Mutating an antibody Fv against a Proteus mirabilis tetratricopeptide repeat protein

Target, tetratricopeptide repeat protein from Proteus mirabilis: VKQDYHNAFLWSQKAAEQGEALAQLRLGNLYYDGQGVKQDYHNAFLWTQKAAEQGEALAQLRLGNLYYDGQGVKQDYHNAFLWFQKAAE

Starting Fv, with each chain numbered sequentially: VH: QVQLQQSGAELVKPGASVKLSCTPSGFTIPDFVIQWVKQRPEQGLEWIGRIILLSLNTKYDPKFQGKATITADTSSNTAYLQLSSLTSEDTAVYYCASFWLDPDSDGIYEYWGQGTTVTVSS VL: DIEMTQSPSSLGVSVGEKVTMSCKSSQNLFSSSYNKNLLAWYQQKPGQSPKLLIYWASTRYSGVPDRFTGTGSGTDFTLTISSVKAEDLAVYYCQQFYGVIKTFGAGTKLELK

All structures and effects below came from computational prediction, and no binding was measured.

1. Light F97L changed a CDR-L3 residue that packed against target Y77 and hydrogen-bonded to it through the backbone. Per the model, binding fell sharply relative to the parent sequence (the best design so far, here the starting Fv), and the mutation was dropped. No reliable pose emerged. Leucine keeps the backbone groups, so losing the ring against Y77 may have been the problem in this background.

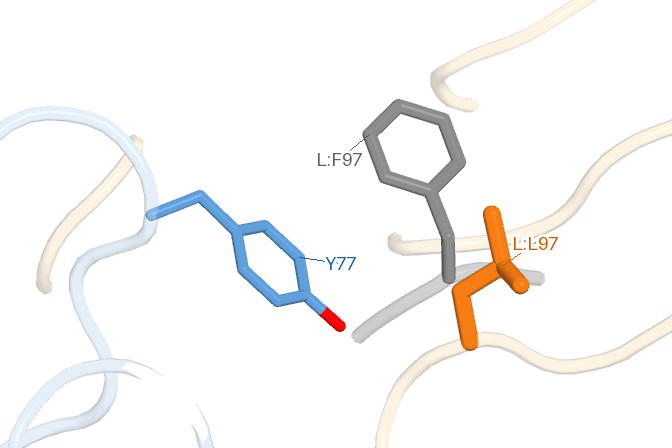
Light F97L beside target Y77, with the old side chain gray, the new one orange and target residues blue. These views use one predicted model apiece and draw its polar contacts as dashes; only those that persist from model to model count as bonds in the text.

2. Heavy L54P replaced a CDR-H2 leucine lying against target L61 and F84. The predicted effect on affinity was detrimental, so the parent sequence stayed. Proline still reached F84 but not L61. Heavy F32 gained packing, while heavy F99 lost target Y68 and Y77. The shorter, rigid residue probably shifted how the heavy chain sat on the hydrophobic surface.

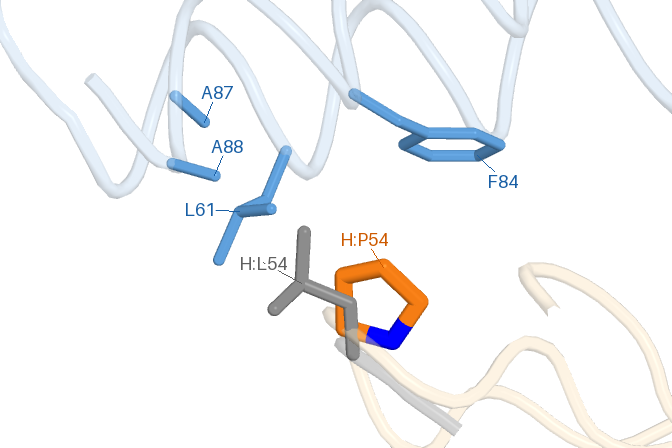
Heavy L54P with target L61, F84, A87 and A88.

3. This step combined heavy N57F, heavy P103F and light F97I. Heavy N57 had touched target N65, heavy P103 had rested on target F81, L82 and Q85, and light F97 had engaged target Y77. The model suggested much looser binding, and all three were discarded. It could not place the Fv with confidence. Bulky rings may have crowded the interface, but no single mutation could be blamed.

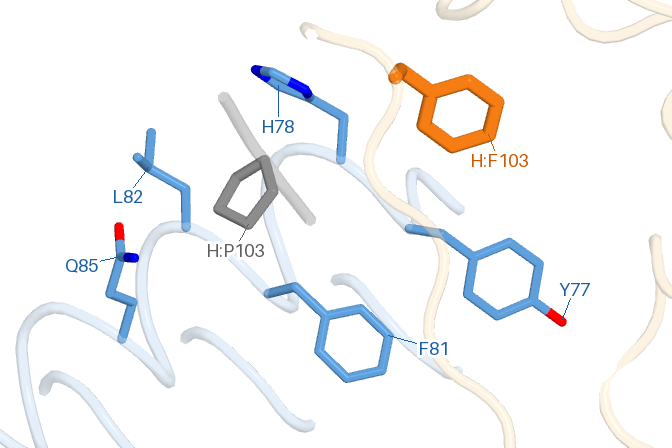
Heavy P103F, overlaid on the earlier pose, with target Y77, H78, F81, L82 and Q85.

4. Heavy S55A came with heavy F99M. The serine had touched target L61 and hydrogen-bonded to target N65, while the phenylalanine, in CDR-H3, had packed against target Y68, Y77 and F81. All told, the variant was predicted to bind far more weakly and was not kept. Its pose was uncertain. Losing the hydroxyl, the ring amid those aromatics, or both could explain that.

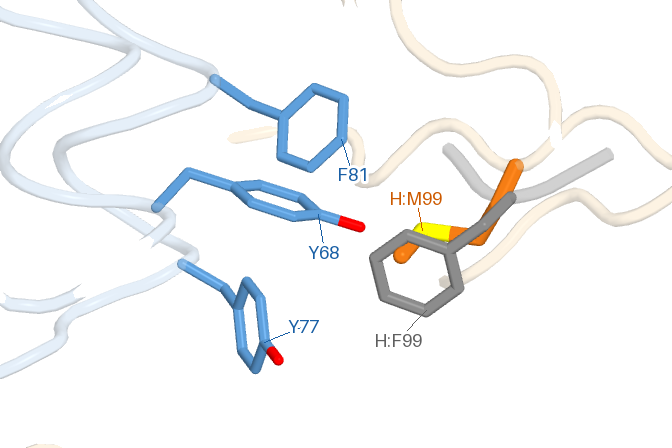
Heavy F99M with target Y68, Y77 and F81.

5. Heavy F99Y, light Y98L and light G99L went in together. Heavy F99 had sat among the target aromatics, light Y98 had made a backbone hydrogen bond to target Q75, and light G99 had grazed target Q75 and Y77. Computed binding moved steeply downward, leaving the parent sequence in place. With no dependable pose, a buried hydroxyl or a distorted CDR-L3 remained only possible causes.

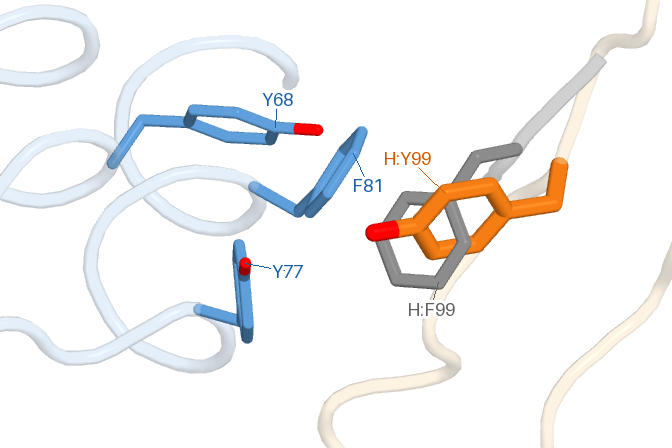
Heavy F99Y, overlaid on the earlier pose, with target Y68, Y77 and F81.

6. Heavy D106G removed a CDR-H3 side chain from a position that hydrogen-bonded to target H78. The expected effect on affinity was strongly detrimental, and the mutation was set aside. The model found no convincing pose. In this background, the loop may have relied on that polar contact or tolerated glycine's flexibility poorly.

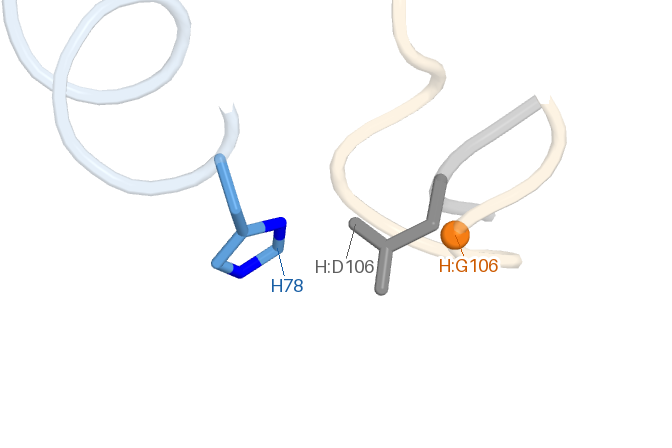
Heavy D106G with target H78.

7. Next were heavy R50F, heavy W100V and light S32D. Heavy R50 had formed a salt bridge with target D69 and packed on target Y68, heavy W100 had touched target F81, and light S32 had hydrogen-bonded to target K74. Modeling suggested the set greatly loosened binding, so it was rejected. No trustworthy complex resulted. Giving up a charge pair and a large ring was plausibly costly, though neither was tested alone.

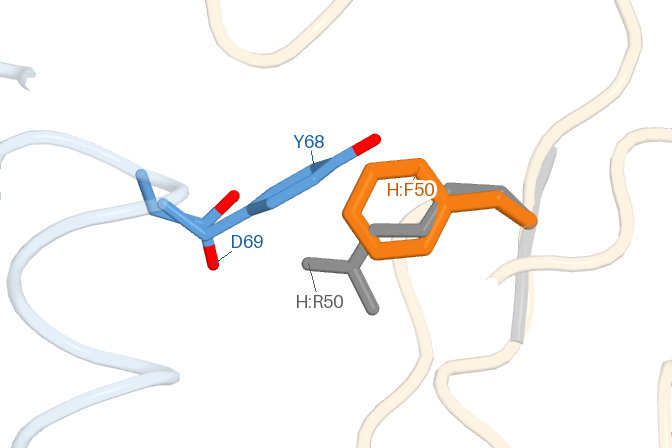
Heavy R50F, overlaid on the earlier pose, with target Y68 and D69.

8. Heavy P30S and heavy I52K changed a proline that only brushed target A88 and an isoleucine packed against target Y68 and F84. Overall, the variant was predicted to bind much more weakly and went no further. Its placement was unreliable. Burying a lysine charge in a hydrophobic site seemed the likelier cause, though losing the proline could have contributed.

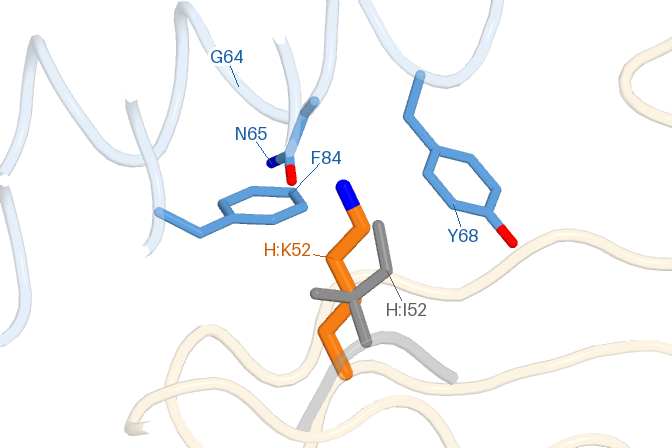
Heavy I52K, overlaid on the earlier pose, with target G64, N65, Y68 and F84.

9. This step joined heavy S105T, light Y34N and light F97L. Heavy S105 had no stable target contact, light Y34 in CDR-L1 had leaned on target H78, and light F97 had packed and hydrogen-bonded at target Y77. Per the model, binding moved upward, and the variant became the parent sequence. Light N34 hydrogen-bonded to the backbone of target Q75 and Y77 and packed on D76. Light L97 kept only the backbone bond, heavy T105 made no steady contact, and heavy D31 lost target F84. Since F97L alone had fared badly, its companions apparently compensated, perhaps by letting CDR-L1 settle closer to the target.

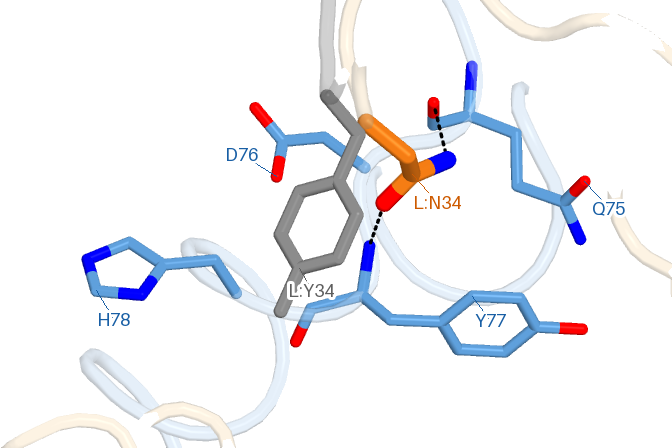
Light Y34N with target Q75, D76, Y77 and H78.

10. Light N34I replaced the asparagine that bonded to the backbone of target Q75 and Y77. Essentially no effect on affinity was predicted, so asparagine stayed. Isoleucine only skimmed target D76 and H78, and heavy P103 lost a backbone bond to H78. However, light L97 gained one to target Q75, and heavy D31 recovered target F84. These gains may have offset the losses, and the asparagine's bonds were evidently dispensable.

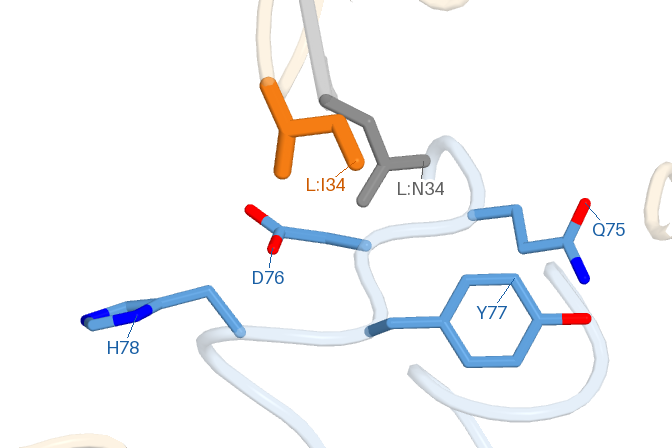
Light N34I with target Q75, D76, Y77 and H78.

11. Heavy R50M, heavy F99Y and light W56I altered, respectively, the salt bridge to target D69, the ring amid target Y68, Y77 and F81, and a CDR-L2 tryptophan against Y77. The model suggested far looser binding, and the parent sequence was retained. No pose was credible. Both heavy positions had also changed in earlier poor variants, hinting at their importance without isolating either.

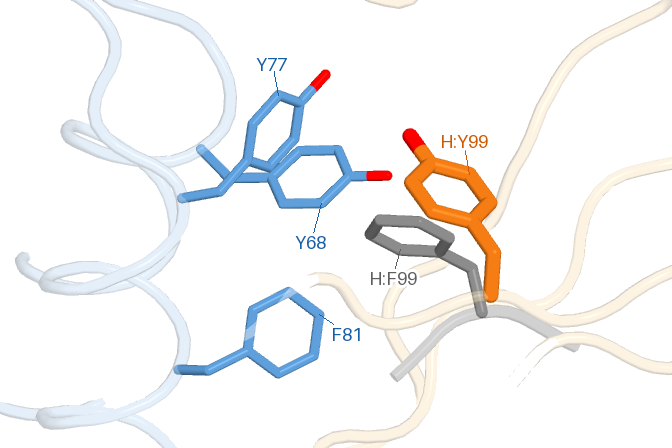
Heavy F99Y, overlaid on the earlier pose, with target Y68, Y77 and F81.

12. Heavy F32I was combined with light L97M and light Y98W. In the parent sequence, heavy F32 packed on target F81 and F84, light L97 made its backbone bond to target Y77, and light Y98 scarcely reached target Q75. On balance, the variant was predicted to bind far more weakly and was discarded. The light positions kept their contacts, but heavy I32 made no steady ones and heavy P103 lost its bond to target H78. Lost aromatic packing may have mattered, although the light mutations could not be cleared.

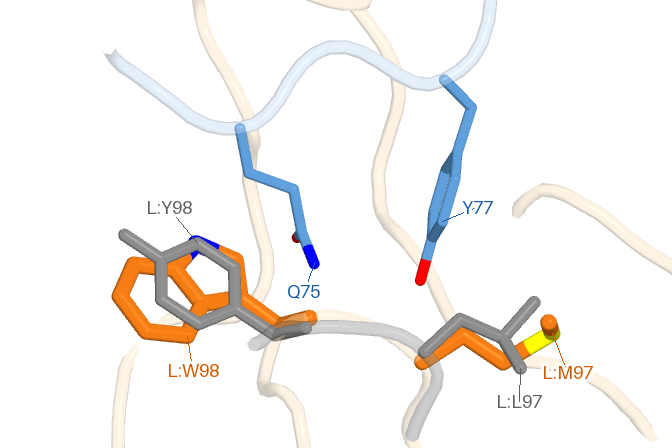
Light L97M and Y98W with target Q75 and Y77.

13. Light G99D replaced a glycine whose backbone now hydrogen-bonded to target Q75. Modeled binding rose, making this the parent sequence. The aspartate had no lasting target contact. Instead, heavy D31 picked up target F84, heavy L54 reached target A88, and light N34 gained a hydrogen bond to target Q75 while losing D76. The benefit was probably indirect, perhaps through a change in CDR-L3 shape.

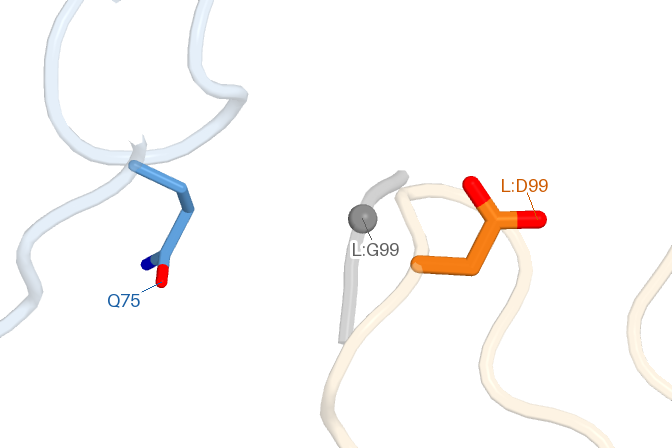
Light G99D with target Q75.

14. Heavy L56G changed a CDR-H2 residue with no consistent target contact. The computed effect on affinity was detrimental, so leucine stayed. Glycine made no steady contact either. Light N34 gained a bond to the target Q75 backbone, but heavy I52 lost target Y68. A more flexible loop may have held its contacting residues less well.

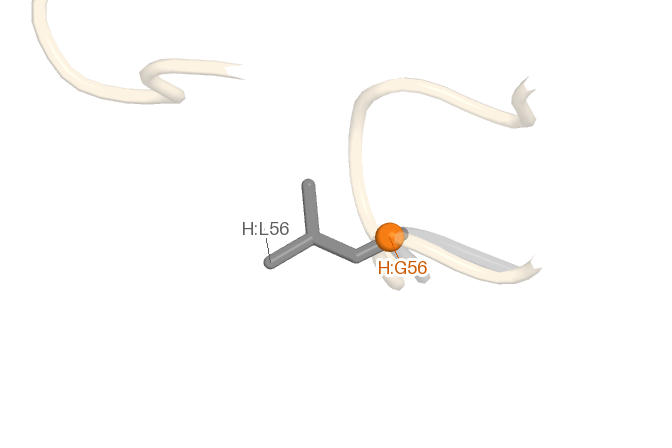
Heavy L56G, with no target residue near enough to draw.

15. Heavy I29S came with heavy D106G. The CDR-H1 isoleucine had no steady contact, and the aspartate had hydrogen-bonded to target H78. The modeled complex suggested tighter binding, and both were carried into the parent sequence. Heavy S29 just brushed target A88, while heavy G106 lost the H78 bond. These contacts did not explain the gain. Given step 6, either I29S or the mutations adopted in between probably made the glycine acceptable.

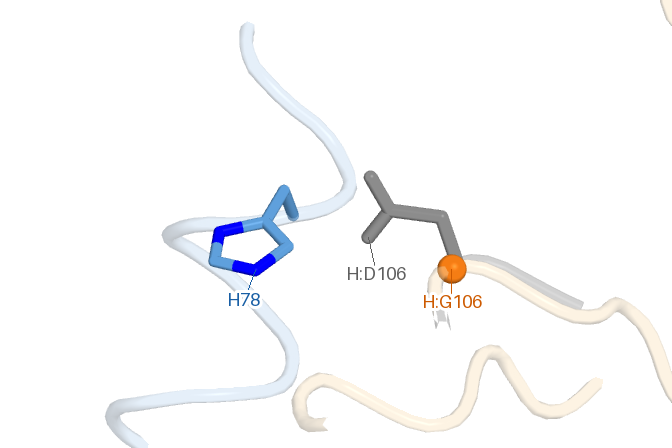
Heavy D106G with target H78.

16. Light L38F enlarged a CDR-L1 residue that lay at the edge of contact with target Q75 and Y77. All told, the variant was predicted to bind more weakly and was not adopted. The ring packed on Y77, but light N34 lost hydrogen bonds to Q75 and the Y77 backbone. As step 10 had tolerated losing such bonds, crowding of the loop may have been the real cost.

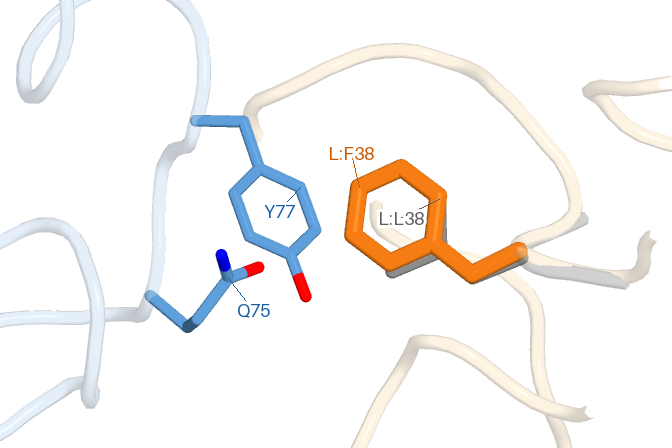
Light L38F with target Q75 and Y77.

17. Heavy F32N, I52E and L54F went in together. Heavy F32 by now only grazed target F81, heavy I52 packed on target Y68 and F84, and heavy L54 on target L61 and F84. Per the model, binding dropped sharply, so the parent sequence stood. The pose was unresolved. As in step 8, a charge at heavy 52 was a reasonable suspect, but the other mutations may have shared the blame.

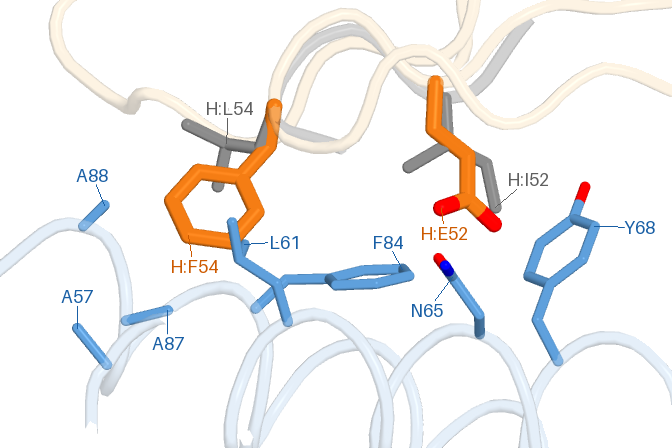
Heavy I52E and L54F, overlaid on the earlier pose, with target A57, L61, N65, Y68, F84, A87 and A88.

The best design came from step 15 and carried heavy I29S, S105T and D106G with light Y34N, F97L and G99D. It was predicted to bind far better than the starting Fv, with a confidently modeled interface.

Final sequence: VH: QVQLQQSGAELVKPGASVKLSCTPSGFTSPDFVIQWVKQRPEQGLEWIGRIILLSLNTKYDPKFQGKATITADTSSNTAYLQLSSLTSEDTAVYYCASFWLDPDTGGIYEYWGQGTTVTVSS VL: DIEMTQSPSSLGVSVGEKVTMSCKSSQNLFSSSNNKNLLAWYQQKPGQSPKLLIYWASTRYSGVPDRFTGTGSGTDFTLTISSVKAEDLAVYYCQQLYDVIKTFGAGTKLELK

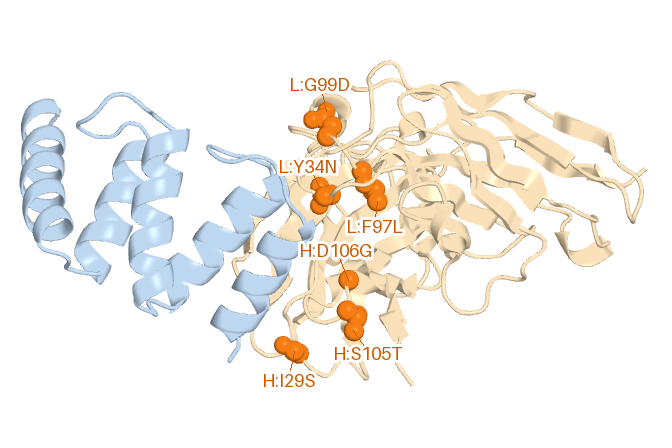
The final complex, with the target pale blue, the binder pale orange and side chains differing from the start as orange spheres.

For this target, the predictions favored hydrophobic coverage of its helical L61, Y68, Y77, F81 and F84. That meant aliphatic side chains at heavy 33, 52, 54 and 101, rings at heavy F99, heavy W100 and light W56, and heavy P103 against target F81, L82 and Q85. Polar partners completed the interface: heavy R50 for target D69, heavy S55 for target N65, and light K102 and the light 97 backbone for target Y77. Light S33 and N34 met the target around Q75 and D76, although isoleucine served about as well at light 34.

The predictions disfavored proline at heavy 54, glycine at heavy 56 and phenylalanine at light 38. Charges at heavy 52 and replacements of heavy R50 or F99 also looked unfavorable, but only in combination with other mutations. Light F97L and heavy D106G were favored only in altered backgrounds, so neither should be expected to help by itself.